Side-chain swaps in an antibody Fv against a helix-turn-helix regulator

The target is a helix-turn-helix transcriptional regulator from Comamonadaceae.

Target sequence: MQATQQDRQQPVRLEDVRQVGARIGRSKSWIHAAIKRGEFPAALRLSTRCTRWKSTDVDQWIEAQFSGMEAK

Starting Fv, numbered sequentially along each chain: VH: DVQLVESGGGLVQPGGSRKLSCAASGFTFGSSPMHWVRQAPEMGLEWVAYIRSYGNKTYYGDTVKGRFTISRDNPKNTLFLQMTSLRSEDTAMYYCARVEKDESIMIYAMAYWGQGTSVTVSS VL: NIMLTQSPSSLAVSAGERVTMSCKSTQSLLNRNLLQNLLAWYQQKPGQSPKLLIYWASTRYSGVPDRFTGSGSGTDFTLTINSVQPEDLAVYYCHQLARGSTFGGGTKLEIK

The predicted pose of the binder on its target:
């Protein structure tokens, strides 16, 4: 098996705000505003000038965009 | 080539149980959300259930909620639908369907469908 | 719960004619985070599984002939086939994924 993660088949990456913006079609300023509103995952702060997102957290946000269905 | 192959259908008595399987190949299964959709004879399509790519969230149509459970085994590239308390109105062709999600873009649509497996609930 | 109403329920046309069918939603299908209407169109030919034609209301899926055009936004959506071919005999379904998941009742297209 190429990945050992039981619920995932892609490696987890750490993405910066430009990479995240490219993935979701949104600007850096939109992303930061959405975090303030609680509508986008908070970044991991690796240092005072190094913030990243797990690729898997961005995946979950993407997959949640038709939320409104009741999870069991 | 993307392939989805459903199995496990057949004749079941009312009140019975049945577990459907969907074997997936030709794509990274663990990166794709999946649906079950059914179609009663000579009827339209009815959405049944949805599961996120990591298996951590599941969603159900009102007509099956509480009776059906969608699950996945990502290491084995297999999707499941556990059906219980089956009724005659559950008689249908059951399709598994893949939501296409490329690296950056999820299209929020079912791009690939299996051929279906037939479930008949009858005395 | 969002309901999708498709019209007409069926129609018959000659090959080469232009066909228009409607899908109307009880609520807007616009997702504000994605700036996309989460509506798709599917084609189901007799005896076959459904096939994706259009997603995001107007984006043609890969391999779909350009005679298929999706349009509309919010609550009103249209699928147009500009020059119907004999192989287009099918039932066409709209589907929304903006709030829950719902199929329309379908439009059956017959070719005279």
């Amino acid at each position: 098996m190429q990945a050992t993660q039981q619920d995932r088949q892609q490696p987890v990456r750490l993405e910066d705000v430009r990479q995240v913006g490219a993935r979701i079609g949104r600007s850096k300023s939109w992303i930061h505003a959405a975090i303030k509103r609680g509508e986008f995952p908070a970044a991991l702060r690796l240092s005072t000038r190094c913030t990243r997102w797990k690729s898997t957290d961005v995946d979950q946000w993407i997959e949640a965009q038709f939320s409104g269905m009741e999870a069991k | 080539d993307v392939q989805l192959v459903e199995s496990g259908g057949g004749l079941v008595q009312p009140g019975g149980s049945r577990k459907l399987s969907c074997a997936a190949s030709g794509f990274t299964f663990g990166s794709s959300p999946m649906h079950w959709v059914r179609q009663a004879p000579e009827m339209g399509l009815e959405w049944v259930a949805y599961i996120r790519s990591y298996g951590n969230k599941t969603y159900y149509g009102d007509t099956v909620k509480g009776r059906f459970t969608i699950s996945r085994d990502n290491p084995k590239n297999t999707l499941f639908l556990q059906m219980t308390s089956l009724r005659s109105e559950d008689t249908a062709m059951y399709y598994c369907a893949r939501v296409e999600k490329d690296e950056s873009i999820m299209i929020y649509a079912m791009a690939y469908w299996g051929q279906g497996t037939s479930v008949t609930v009858s005395s | 719960n969002i309901m999708l109403t498709q019209s007409p329920s069926s129609l018959a046309v000659s090959a080469g004619e232009r066909v228009t069918m409607s899908c109307k939603s009880t609520q807007s299908l616009l997702n504000r985070n994605l700036l996309q209407n989460l509506l798709a169109w599917y084609q189901q030919k007799p005896g076959q599984s459904p096939k994706l034609l259009i997603y995001w209301a107007s984006t043609r899926y890969s391999g779909v002939p350009d005679r298929f055009t999706g349009s509309g936004s919010g609550t009103d959506f249209t699928l147009t086939i500009n020059s119907v071919q004999p192989e287009d005999l099918a039932v066409y379904y709209c589907h929304q994924l903006a709030r829950g998941s719902t199929f329309g009742g379908g439009t059956k297209l017959e070719i005279k």

All structures here are predicted, and every change in binding is computed from them rather than measured.

The first trial makes two swaps in VH: Y to Q at position 54 and T to S at position 58. VH Y54 lies against target D59 and Q60 and hydrogen-bonds to D59, while VH T58 shares a backbone hydrogen bond with target K72. Computed binding stays about level, so the starting design remains the running best. The glutamine touches only target Q60, and the serine has no lasting partner. The contacts do not explain why these losses cost so little.

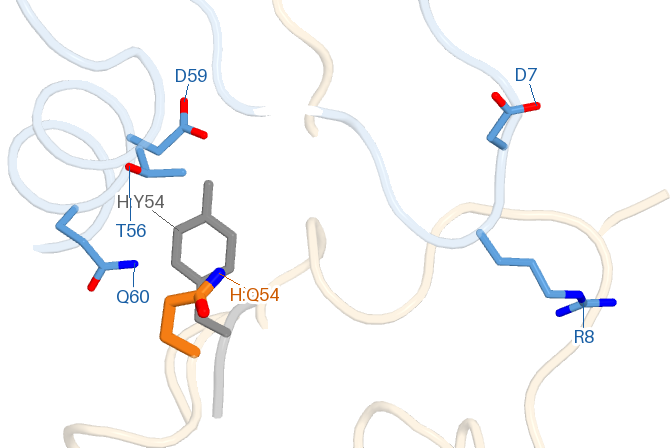
Y to Q at VH position 54 near target T56, D59 and Q60, with the old side chain gray, the new one orange and target residues blue. Throughout, dashed lines are the polar contacts of just the one model drawn; the text follows the consensus of the predictions, so the two can differ.

The second trial changes D to I at position 102 and S to E at position 104 in CDR3 of VH. VH D102 has no regular contact with the target, and VH S104 only grazes target R23. Computed binding goes up, and both swaps enter the running best. The glutamate forms a salt bridge with target R13, rests against R23 and hydrogen-bonds to it through the backbone. An acid plausibly suits these arginines well enough to offset the nearby negative charge of target D59. The isoleucine finds no steady partner, though this trial cannot exclude an indirect contribution.

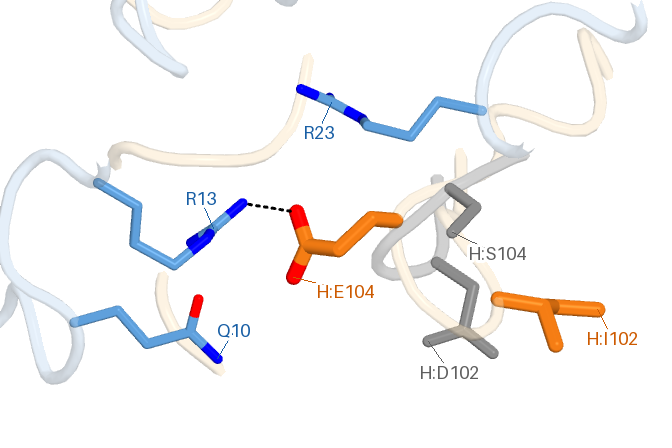
D to I at VH position 102 and S to E at VH position 104, with target Q10, R13 and R23.

Next comes L to K at position 35 of VL, where the leucine leans on target R26. The variant scores far below the running best and is dropped. The complex can no longer be modelled with confidence, so there are no new contacts to read. Repulsion between lysine and arginine is one possible cause, and loss of the leucine's nonpolar packing is another.

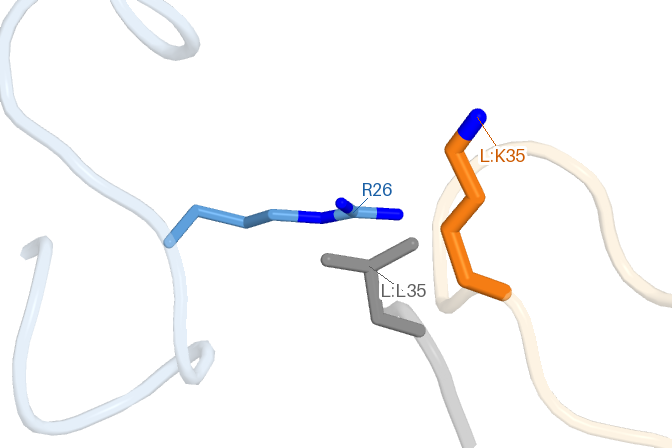
L to K at VL position 35, beside target R26.

The fourth trial swaps Y to A at position 59 of VH, removing a ring that lies along target F66, S67 and E70. Computed binding hardly moves, and the tyrosine stays. The alanine touches target M69, while VH P33 now reaches target F66 and VH K57 reaches target E70. These contacts may make up for the missing ring.

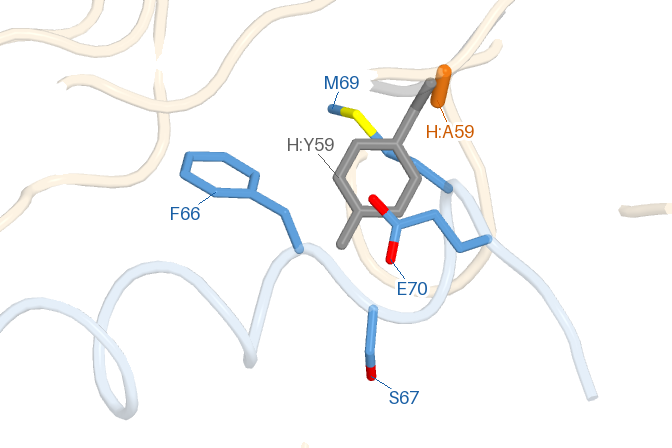
Y to A at VH position 59, with target F66, S67, M69 and E70.

In CDR3 of VL, the fifth trial makes G to A at position 100, a glycine that just brushes target F66 and M69. The design scores about level with the running best and is not adopted. The alanine settles against target M69, a nonpolar contact apparently too modest to matter.

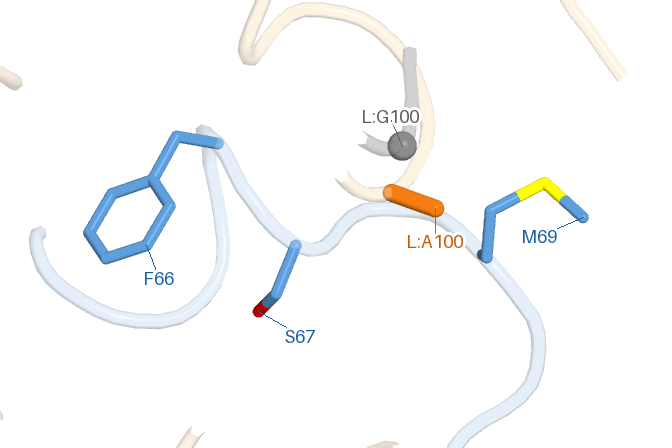
G to A at VL position 100, near target F66, S67 and M69.

The sixth trial replaces the same lightly engaged glycine, with G to W at position 100 of VL. Computed binding is essentially unchanged, and glycine is retained. The tryptophan only skims target F66 and S67, while hydrogen bonds appear from VH R52 to target Q60 and from VL N31 to target Q65. There seems to be room for a large ring here, but no pocket to reward it.

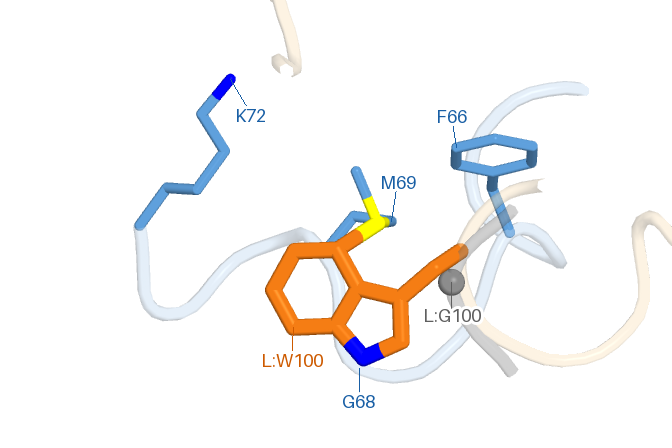
G to W at VL position 100, with target F66, G68, M69 and K72.

The seventh trial pairs I to V at position 105 of VH with L to T at position 35 of VL. The isoleucine sits against target R23 and the leucine against target R26. Computed binding goes down sharply, and neither swap is kept. No reliable arrangement of the complex emerges, and the two effects cannot be separated. Still, both designs lacking VL L35 fare badly. Since threonine is uncharged, lost leucine packing would account for the two results better than repulsion alone.

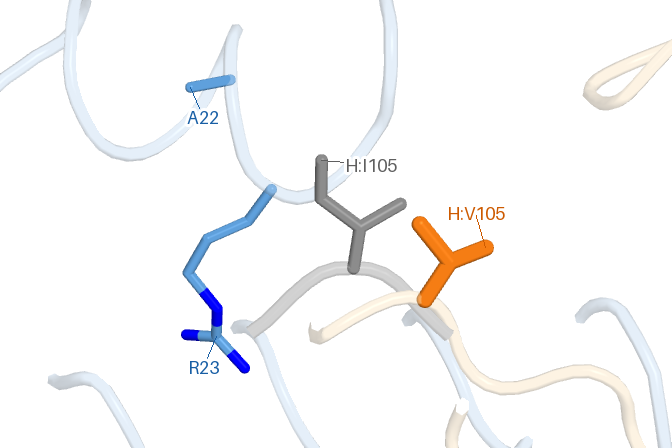
I to V at VH position 105, beside target A22 and R23.

In the eighth trial, S to G at position 101 of VL removes a side chain at the very edge of target F66. The variant scores much the same as the running best, which stands. The glycine makes no persistent contact, suggesting that the serine contributes little.

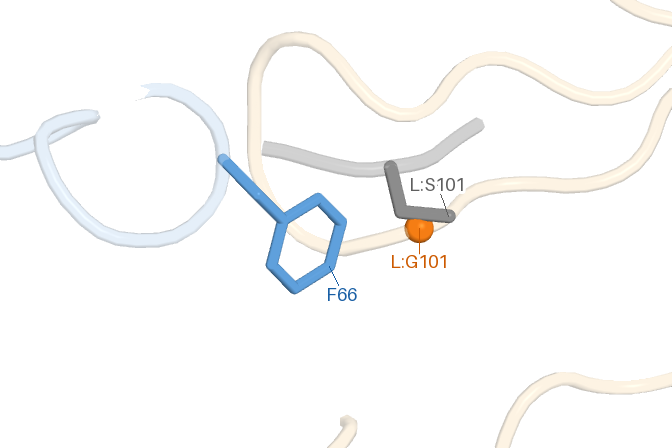
S to G at VL position 101, near target F66.

The ninth trial is L to W at position 34 of VL, where the leucine nestles against target W61 and Q65. This design scores far below the running best and is set aside. Its placement on the target is too uncertain to interpret. A reasonable inference is that a site that fits leucine cannot take the larger, rigid indole.

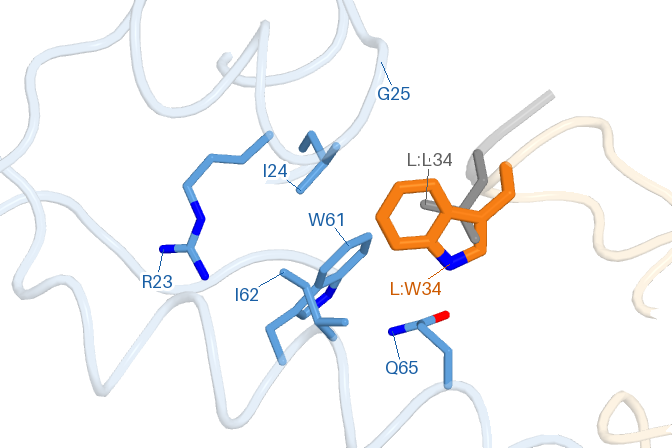
L to W at VL position 34, among target I24, W61, I62 and Q65.

The tenth trial removes a hydroxyl group, with Y to F at position 108 of VH. The tyrosine hydrogen-bonds to the backbone of target I62 and lies against Q65. Computed binding goes up, and this design becomes the running best. The phenylalanine contacts both target I62 and Q65, and VL L34 now reaches target I24, although VH M106 loses target E63 and VL N33 loses target W30. Burying a hydroxyl means stripping away its water, and here nonpolar packing may be worth more than the hydrogen bond it replaces.

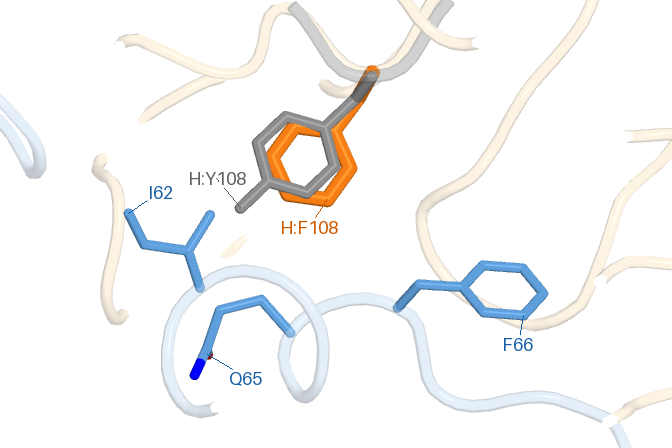
Y to F at VH position 108, with target I62, Q65 and F66.

The eleventh trial combines S to D at position 31 of VH with G to V at position 100 of VL. The serine only just reaches target Q10, while the glycine, in the current running best, shares a backbone hydrogen bond with target S67. The pair scores below the running best and is discarded. The aspartate remains marginal, and the valine loses the hydrogen bond, despite new packing by VH F108 on target F66 and VL R99 on target S67. Bulk alone is an unlikely cause, given the earlier tolerance of tryptophan. Valine's branching close to the backbone may strain the loop, but the added charge could also be responsible.

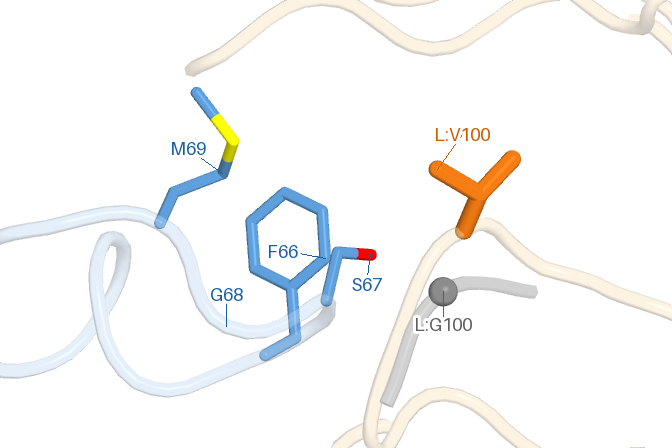
G to V at VL position 100, along target F66, S67, G68 and M69.

The twelfth trial makes R to I at position 52 and Y to R at position 54, both in VH. The arginine lies on target E63 and A64, and the tyrosine covers target Q10, T56, D59 and Q60, with a hydrogen bond to D59. Computed binding goes down, leaving the running best as it is. VH I52 touches target Q60 and E63, and VH R54 gains a salt bridge to target D57 and hydrogen bonds to Q60 and the T56 backbone. Farther away, however, VH I105 loses target R23 and VH F108 loses target Q65. The new polar links perhaps fail to repay that lost packing, though neither swap can be singled out.

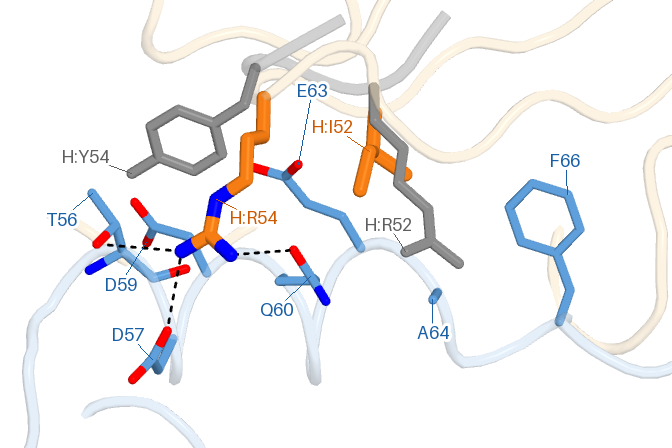
R to I at VH position 52 and Y to R at VH position 54, with target T56, D57, D59, Q60, E63 and A64.

The thirteenth trial swaps A to Y at position 98 of VL, where the alanine makes only glancing contact with target Q65 and S67. The variant scores above the running best and replaces it. VL Y98 forms a backbone-to-backbone hydrogen bond with target S67. Elsewhere VH W47 meets target M69, VH Y59 meets target S67, and VH M106 regains target E63. Because the new bond does not use the ring, the tyrosine probably acts by positioning its loop.

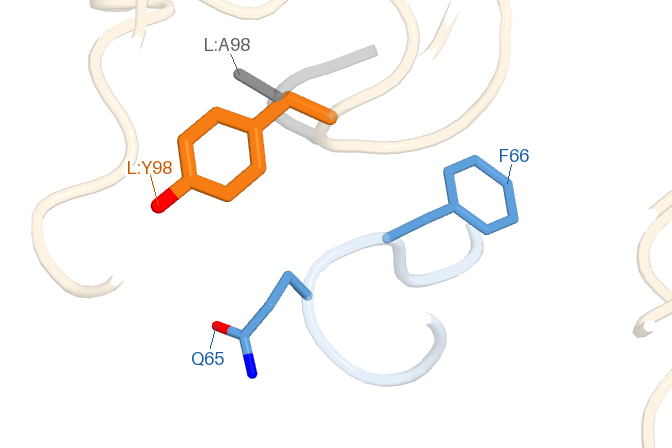
A to Y at VL position 98, near target Q65 and F66.

The fourteenth trial is E to I at position 104 of VH. The glutamate rests on target R13 and R23, with a salt bridge to the former and a backbone hydrogen bond to the latter. Computed binding goes down, so the glutamate stays. The isoleucine keeps the links to target R23 but loses R13, and VH I105 slips off target R23. This single swap supports the idea that the salt bridge outweighs any repulsion from target D59.

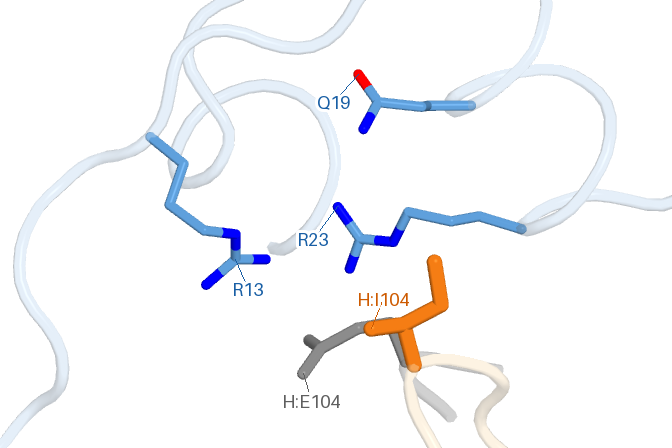
E to I at VH position 104, with target R13, Q19 and R23.

The fifteenth trial joins E to P at position 100 of VH with R to S at position 99 of VL. The glutamate has no consistent partner on the target, and the arginine hydrogen-bonds to target S67. The result scores below the running best and is not carried forward. The serine merely brushes target G68 and M69, and neighbouring VL Y98 also loses its bond to target S67. A looser hold on that loop may explain the drop, but the proline could equally be reshaping CDR3 of VH.

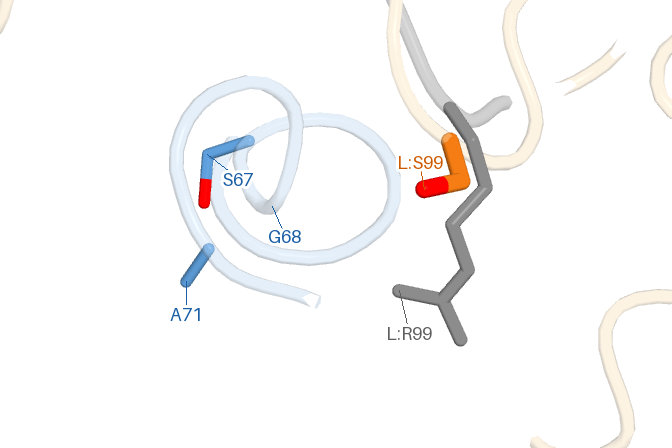
R to S at VL position 99, near target S67, G68 and A71.

The best design overall is that of the thirteenth trial. It carries D to I at position 102, S to E at position 104 and Y to F at position 108 in VH, with A to Y at position 98 in VL. It scores far above the starting design, and its interface is predicted with confidence.

Final Fv: VH: DVQLVESGGGLVQPGGSRKLSCAASGFTFGSSPMHWVRQAPEMGLEWVAYIRSYGNKTYYGDTVKGRFTISRDNPKNTLFLQMTSLRSEDTAMYYCARVEKIEEIMIFAMAYWGQGTSVTVSS VL: NIMLTQSPSSLAVSAGERVTMSCKSTQSLLNRNLLQNLLAWYQQKPGQSPKLLIYWASTRYSGVPDRFTGSGSGTDFTLTINSVQPEDLAVYYCHQLYRGSTFGGGTKLEIK

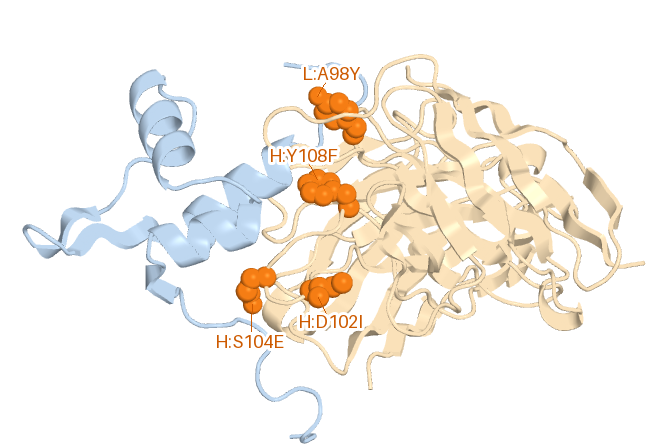
The whole final complex, with the target pale blue, the binder pale orange and side chains that differ from the start as orange spheres.

The predictions favor a binder that matches the target's charges and covers its nonpolar surface closely. An acid at VH 104 suits target R13 and R23, and phenylalanine is preferred to tyrosine at VH 108, against target I62 and Q65. Leucine is favored at VL 34, beside target I24 and W61, and at VL 35, against target R26. At target S67, the preferred arrangement is hydrogen bonding from VL Y98, R99 and G100, much of it through the backbone. VH K101 pairs with target D59 and VH S53 bonds to target E63, though neither is tested by a swap.

The predictions argue most strongly against tryptophan at VL 34 and lysine at VL 35, and also against giving up the salt bridge at VH 104. On the weaker evidence of paired swaps, they discourage threonine at VL 35, breaking the bonds to target S67, and replacing VH R52 and Y54 together. Trimming VH 59 or VL 101, or enlarging VL 100, brings no predicted gain.